Engineer: The target is a HigA-family addiction module antidote protein from Corynebacterium, or possibly one domain of it. Its sequence is: MLNSLTTTDFIDPVHPGEVLRLEFLDGFELSGQALAEAIHVPAEVVDDLVKERRGLDADLAIRLARFFSTTEAFWMNLQSNYDLRVGRKVLGDSINDIAPLESA

The starting design is a 69-residue minibinder: SEELKKLLKELKEMLASGEADSEEILAIVKEFVKKNKVSEFVKRLLLRFAKNGYFEVLVEFIESLLARQ

Folding the sequences together gives this model.
């Protein structure tokens, strides 16, 4: 019985928009509007992302990587990790009904 | 920095081995941020990704930091 979740993929799906909002925008004291202008996207694209209404695609990953001097994979991996954690929560134990391919 | 390169190498080796667990990786990151002077931004991201098991993201973040030199 676990009252505290510390080490599993199911603990805390972190949306890329949360990371952008809390660690980048707030951390560098940037507004979403200033970011949207800097990376040449409509303001609603950034607003939707930070409010977690949309995911992060390759176009945004490339622009954010350029602006914040990260790798592009940093942003894409944030999105893929979010999708997998959410997907695993939805599937739950039902994934065990799929038998692995025998002998490999 | 030299310390950051060592952290990256250690994390990559742990992940490639398939034997690393999240507690070991978190402990290594905690020790690194305790012993080294890093910005609050870097410290928060290193710890956040280690605590939440985002190890591939953790590696990419460290690579980003090194590439800025």
């Amino acid at each position: 019985m676990l009252n505290s979740l510390t080490t599993t993929d199911f603990i805390d799906p972190v949306h890329p928009g949360e990371v952008l909002r809390l660690e980048f925008l707030d951390g560098f004291e940037l507004s979403g509007q200033a970011l949207a202008e800097a990376i040449h996207v409509p303001a609603e694209v950034v607003d939707d992302l930070v409010k977690e209404r949309r995911g992060l695609d390759a176009d945004l990953a490339i622009r954010l990587a350029r602006f914040f001097s990260t790798t592009e994979a940093f942003w894409m991996n944030l999105q893929s990790n979010y999708d997998l954690r959410v997907g695993r929560k939805v599937l739950g134990d039902s994934i065990n009904d799929i038998a692995p391919l025998e002998s490999a | 920095s030299e310390e950051l390169k060592k952290l990256l190498k250690e994390l990559k080796e742990m992940l490639a081995s398939g034997e690393a667990d999240s507690e070991e990786i978190l402990a290594i990151v905690k020790e690194f941020v305790k012993k080294n002077k890093v910005s609050e931004f870097v410290k928060r991201l290193l710890l956040r990704f280690a605590k939440n098991g985002y190890f591939e993201v953790l590696v990419e973040f460290i690579e980003s930091l090194l590439a800025r030199q």

What site does it cover?

Analyst: A mostly helical surface, where the target's Phe24, Phe28, Phe74 and Leu78 offer hydrophobic contact, Glu18 and Glu23 bring negative charge, and Asn77 and Asn81 can form hydrogen bonds. The binder meets it with helices 3 and 4 and the loop between them. Every structure and binding outcome here is a prediction; nothing is measured.

Engineer: Each variant is built on the best design so far, the incumbent, and compared with it. What does Asn52Thr + Glu56Asn do to the starting binder?

Analyst: Predicted affinity is much higher, so this becomes the incumbent. Both old residues only graze the target. Thr52, in helix 3, rests against the target's Val14 and hydrogen-bonds to its Arg85 through the backbone. Asn56, in helix 4, hydrogen-bonds to the target's Asn77 and Asn81. Its amide, both donor and acceptor, plausibly suits those asparagines, though the two changes share the credit.

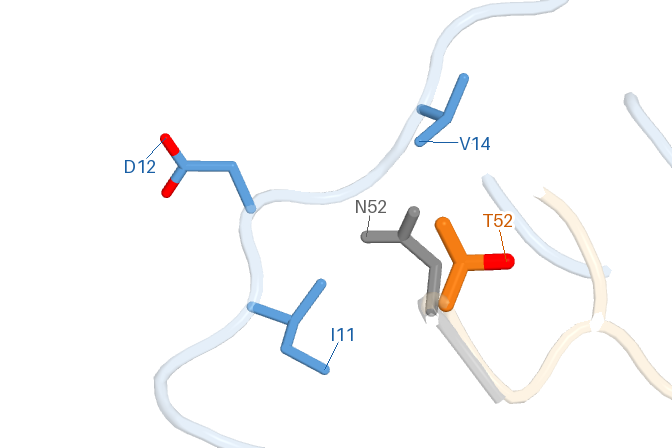
Close-up of Asn52Thr, with the old side chain in gray, the new one in orange, and the target's Ile11, Asp12 and Val14 in blue. In every panel, a dashed line is a polar contact in that particular model; only those that persist from model to model count as bonds in the text.

Engineer: And Asn56Gln + Arg68Met?

Analyst: The variant is far less likely to bind, by the model. Glutamine keeps the amide but is one carbon longer, and the bonds to the target's Asn77 and Asn81 disappear. Near the binder's end, Met68 still touches the target's Ser69 but cannot make arginine's hydrogen bonds to the target backbone. Either loss could matter.

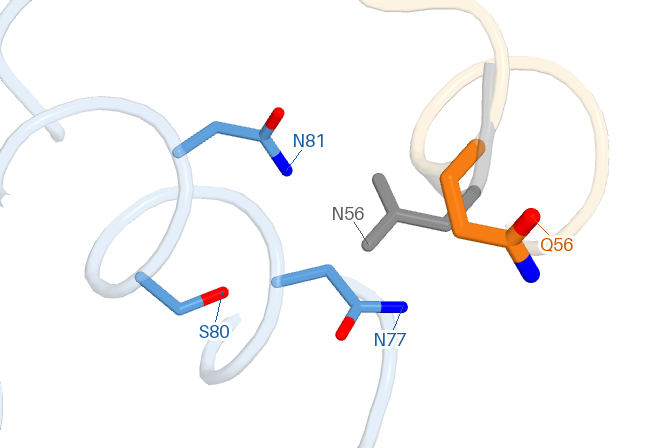
Asn56Gln beside the target's Asn77, Ser80 and Asn81.

Engineer: How about Tyr54Gly + Glu60Asn?

Analyst: Predicted affinity is far lower, and the model cannot place the binder reliably. In the incumbent, loop residue Tyr54 lies against the target's Val14, Leu78, Asn81 and Arg85, while Glu60 in helix 4 hydrogen-bonds to its Thr71. Glycine removes a whole side chain, and asparagine may be too short to replace glutamate.

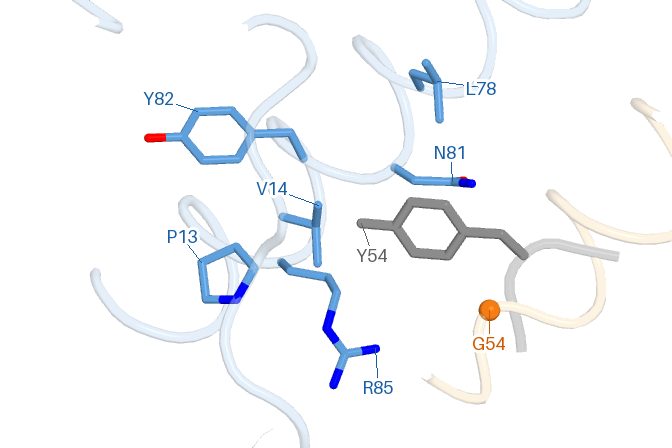
Tyr54Gly with the target's Val14, Leu78, Asn81 and Arg85.

Engineer: What about Asn56Tyr + Ser64Pro, both in helix 4?

Analyst: By the model, binding is much less likely, with no dependable complex to inspect. Tyrosine replaces the small amide that bonds to the target's asparagines. Proline removes the serine that hydrogen-bonds to the backbone of the target's Thr71, and may also distort the helix.

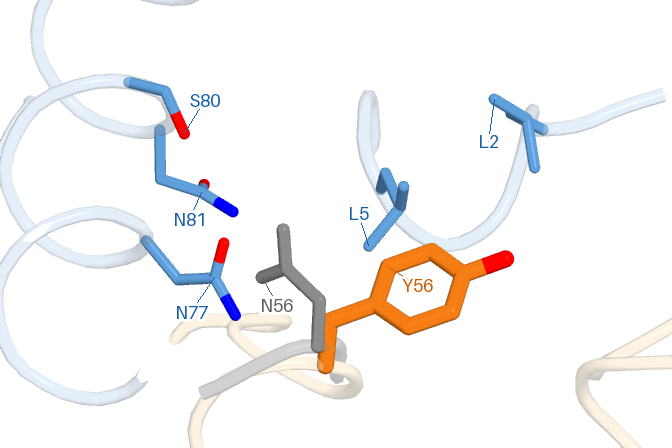
Asn56Tyr near the target's Asn77, Ser80 and Asn81.

Engineer: Next is Phe49Tyr + Val57Gly.

Analyst: Predicted affinity is much lower, and the binder's placement is uncertain. Phe49 in helix 3 and Val57 in helix 4 both contact the target's Phe74 and Leu78 in the incumbent. A hydroxyl may be unwelcome on that greasy patch, while glycine would leave a gap and tends to weaken helices.

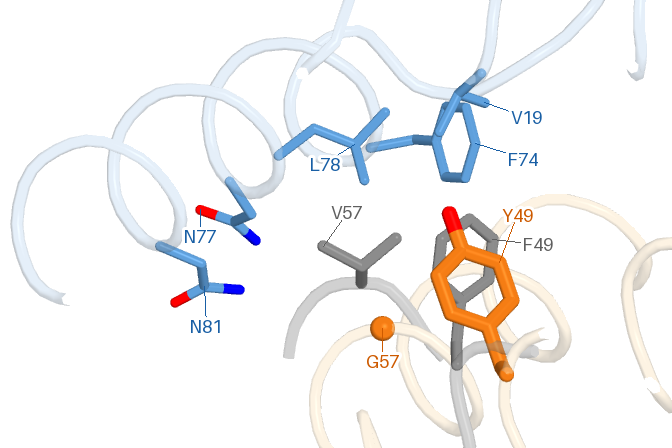
Phe49Tyr and Val57Gly with the target's Val19, Phe74, Asn77 and Leu78.

Engineer: How does Phe41Met + Asn56Tyr fare?

Analyst: It is far less likely to bind, according to the model. Phe41 in helix 3 spans the target's Glu23, Phe24 and Phe28; methionine keeps only Phe28. Tyr56 touches the target's Asn81 but loses asparagine's hydrogen bonds. The binder also sits differently, giving up contacts at its positions 49, 52 and 54, so the disruption extends beyond the changed residues.

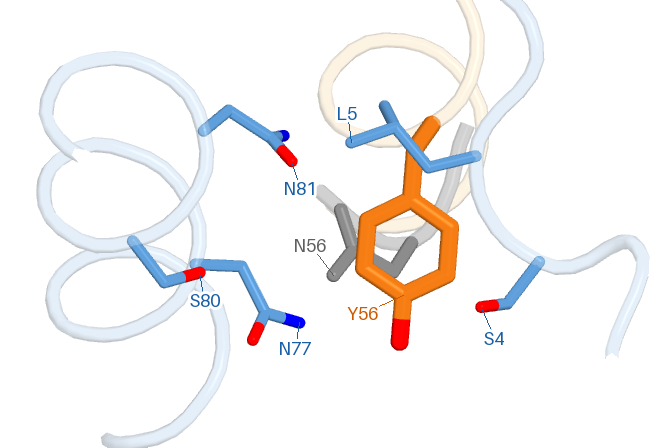
Asn56Tyr with the target's Leu5, Asn77, Ser80 and Asn81.

Engineer: What happens with Lys51Arg + Val57Ile?

Analyst: Predicted affinity is sharply lower, and no trustworthy arrangement emerges. Both changes are conservative. Lys51 in helix 3 merely brushes the target's Ile11, whereas Val57 nestles against its Phe74, Asn77 and Leu78. An extra carbon might crowd that spot, but the contacts do not establish the cause.

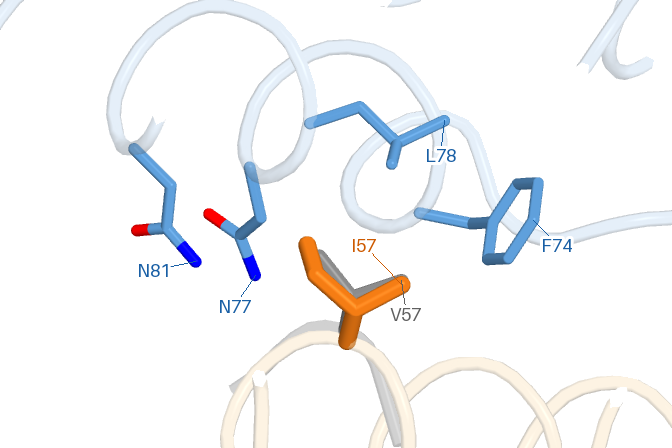
Val57Ile against the target's Phe74, Asn77, Leu78 and Asn81.

Engineer: And Tyr54Leu alone?

Analyst: Predicted affinity is higher, and the change is carried forward. Leucine keeps contact with the target's Val14 and Asn81, but gives up Leu78, Arg85 and tyrosine's hydrogen bond to the Val14 backbone. The binder's Phe49 also loses touch with the target's Leu78. A smaller hydrophobic side chain may sit more comfortably in this loop, though the contacts alone don't explain the gain.

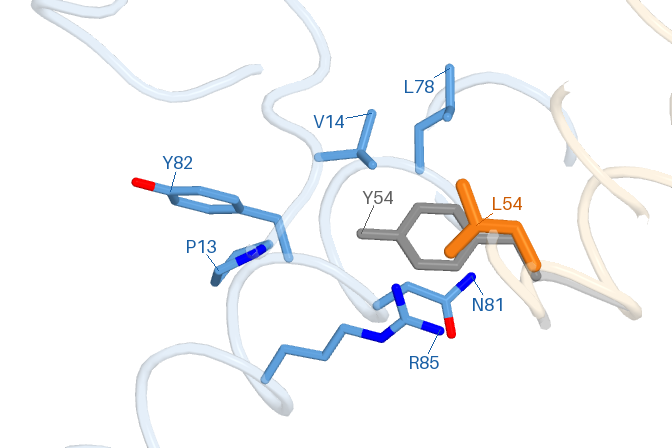
Tyr54Leu with the target's Val14, Leu78, Asn81 and Arg85.

Engineer: What does Asp21Thr + Phe49Leu do?

Analyst: The model rates it more likely to bind, making it the new incumbent. Position 21, in a binder loop, has no consistent target contact either way. Phe49 lies against the target's Val19 and Phe74, while leucine only skims Phe74. However, the binder's Leu45 now reaches that same Phe74, and its Phe41 picks up the target's Glu23. Less bulk may let helix 3 settle, but a contribution from Thr21 cannot be excluded.

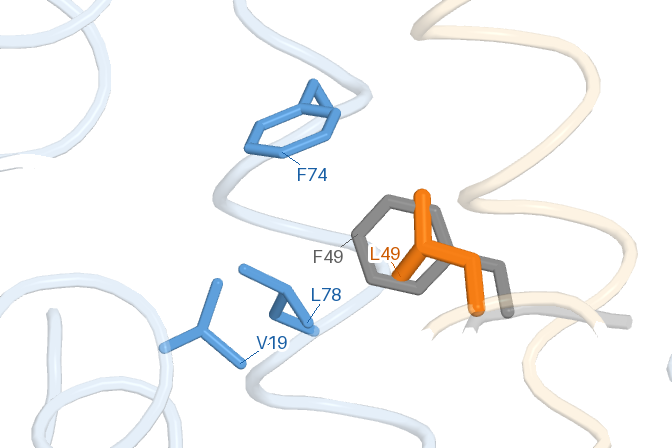
Phe49Leu near the target's Val19, Phe74 and Leu78.

Engineer: How about Phe41Arg + Arg48Lys, both in helix 3?

Analyst: Predicted affinity is far lower. Arg41 retains only the target's Phe28, losing Glu23 and Phe24. Arg48 forms salt bridges with both of the target's Glu18 and Glu23, whereas lysine bridges only to Glu18. Arginine's broad charged group seems better shaped to serve two carboxylates, though the lost aromatic ring could equally explain the drop.

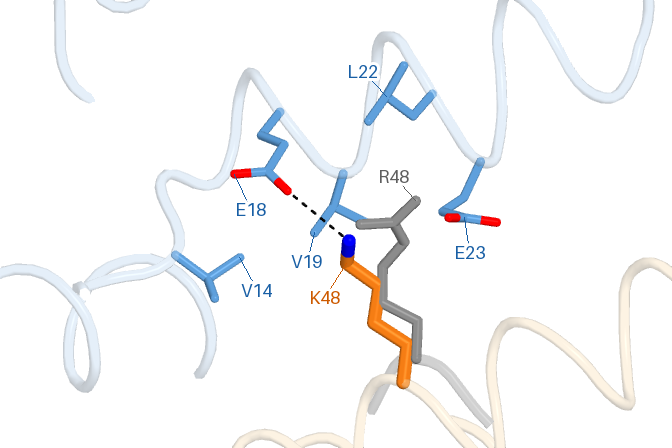
Arg48Lys with the target's Glu18, Leu22 and Glu23.

Engineer: And Phe41Leu + Ser64Asn?

Analyst: Binding is much less likely, by the model. Leu41 keeps the target's two phenylalanines but misses Glu23. Asn64 touches the target's Thr71 without serine's hydrogen bond. The binder's Leu15 and Arg44 gain contacts, but its Glu60 loses the target's Ala73 and Phe74, and its Asn56 fits less closely against Asn77. The larger residue at 64 may be nudging helix 4 away.

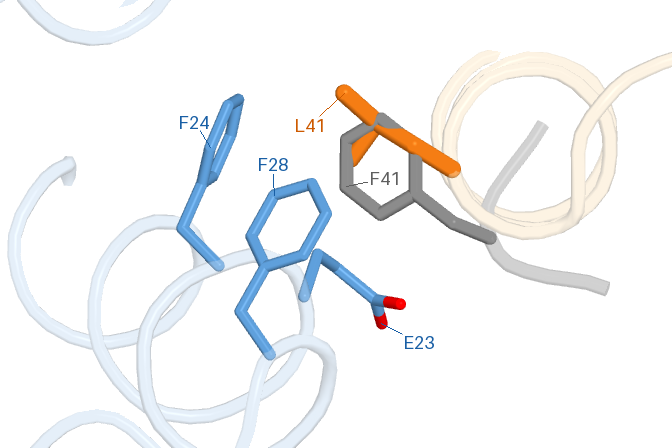
Phe41Leu against the target's Glu23, Phe24 and Phe28.

Engineer: What comes of Arg48His + Glu60Leu + Phe61Lys?

Analyst: Much lower predicted affinity, with the binder's position unresolved. Short, mostly neutral histidine is a poor substitute in two salt bridges. Leucine cannot make glutamate's hydrogen bond to the target's Thr71, and lysine puts a charge where Phe61, in helix 4, meets the target's Phe74. Any of these could be responsible.

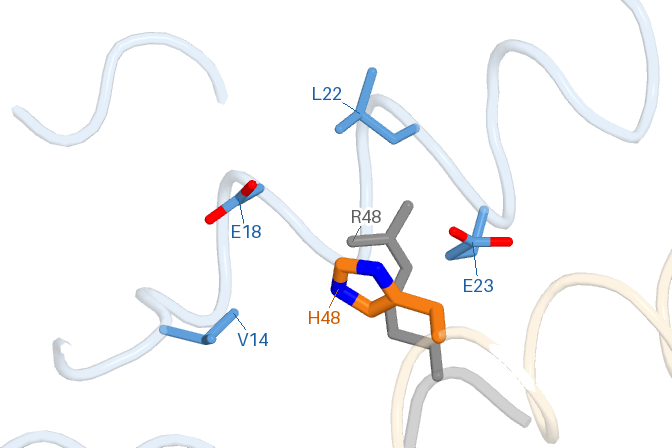
Arg48His near the target's Glu18, Leu22 and Glu23.

Engineer: Next is Leu45Ala + Thr52Asn.

Analyst: This variant is less likely to bind, by the model. Leu45 in helix 3 touches the target's Glu23, Phe24 and Phe74, while alanine scarcely reaches Glu23. Asn52 preserves threonine's contacts with the target's Val14 and Arg85. That points toward the lost leucine, without isolating it.

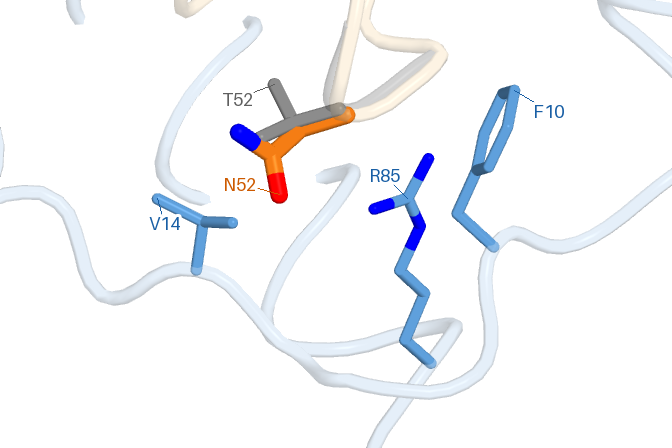
Thr52Asn with the target's Phe10, Val14 and Arg85.

Engineer: How does Leu54His + Val57Tyr compare?

Analyst: Its predicted affinity is far lower, and the model finds no convincing fit. Histidine brings a polar ring to where leucine meets the target's Val14. Tyrosine is probably too large for valine's place against the target's Phe74, Asn77 and Leu78.

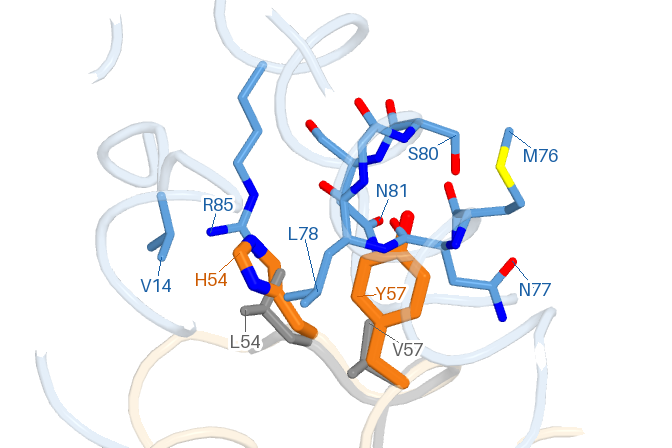
Val57Tyr and Leu54His laid onto the earlier design's pose, with the target's Val14, Asn77, Leu78 and Asn81.

Engineer: And Phe41Asn + Leu54Tyr?

Analyst: The model makes it far less likely to bind. Asn41 touches only the target's Gly27, abandoning both phenylalanines and Glu23. Tyr54 recovers its wider contacts and its hydrogen bond to the target's Val14 backbone, but leucine already outperforms it in a direct comparison. Both changes probably cost something.

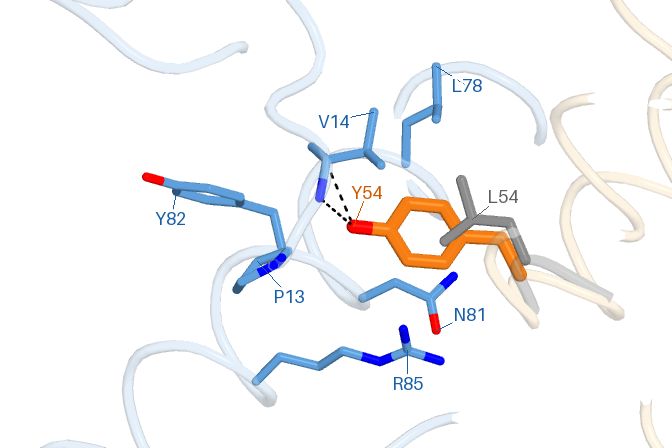
Leu54Tyr with the target's Val14, Leu78, Asn81 and Arg85.

Engineer: What about Lys6Arg + Leu15Met + Arg68Asn?

Analyst: Predicted affinity is higher, and all three changes join the incumbent. In helix 1, position 6 makes no lasting target contact before or after, but long, flexible Met15 reaches the target's Leu2, which leucine does not. Arg68 by now only leans on the target's Ser69, whereas asparagine hydrogen-bonds to its backbone. Either new contact could help.

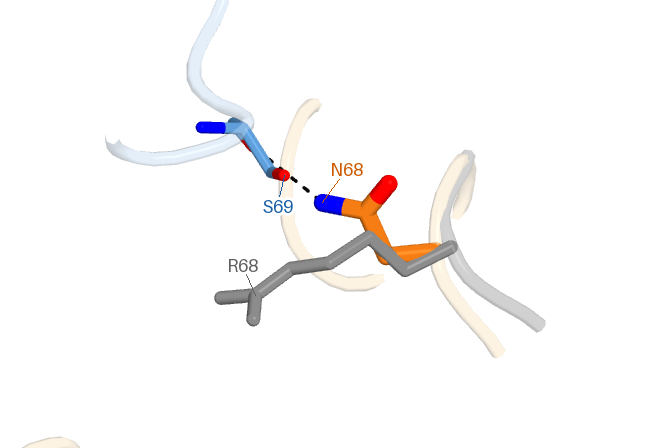
Arg68Asn beside the target's Ser69.

Engineer: And Leu45Ala by itself?

Analyst: Predicted affinity is much lower, and the binder no longer docks with any certainty. Here the loss belongs to a single change. Alanine's methyl group presumably cannot fill the space leucine occupies between the target's Phe24 and Phe74.

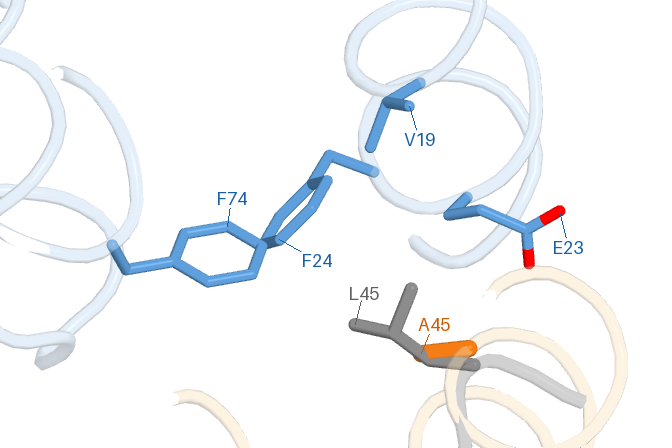
Leu45Ala with the target's Val19, Glu23, Phe24 and Phe74.

Engineer: Which design is best overall?

Analyst: The one carrying Lys6Arg + Leu15Met + Asp21Thr + Phe49Leu + Asn52Thr + Tyr54Leu + Glu56Asn + Arg68Asn. Its predicted affinity is far higher than the starting design's, and its interface is modelled with confidence. Its sequence is: SEELKRLLKELKEMMASGEATSEEILAIVKEFVKKNKVSEFVKRLLLRLAKTGLFNVLVEFIESLLANQ

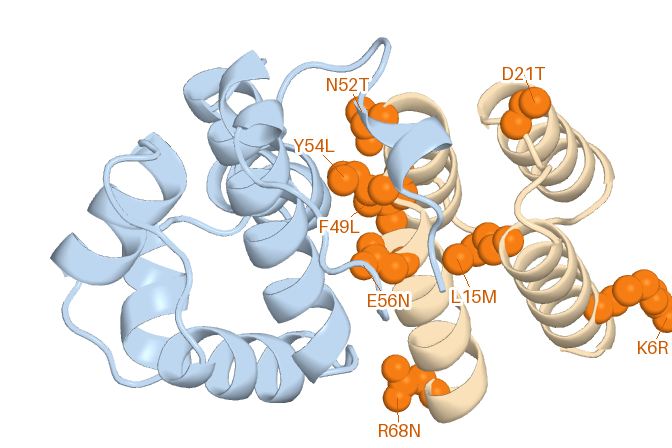
The whole final complex, with the target in pale blue, the binder in pale orange, and side chains that differ from the start as orange spheres.

Engineer: So what does this target want from a binder?

Analyst: The predictions favor a hydrophobic center of well-matched sizes: the binder's Phe41 against the target's Phe24 and Phe28, Leu45 between its Phe24 and Phe74, and Val57 and Phe61 against its Phe74. At binder positions 49 and 54, leucine is favored over the original aromatics.

Around that center, they favor Arg44 and Arg48 facing the target's glutamates, Asn56 facing its asparagines, and Glu60 and Ser64 hydrogen-bonding to its Thr71. Thr52, Met15 and Asn68 add contacts at the edges.

They argue against shrinking Leu45 to alanine, replacing Phe41 or Arg48, resizing Val57, enlarging Asn56, or putting glycine or proline into the interface. Only the preferences at 45 and 54 rest on single changes; the others are inferred from combinations or contacts.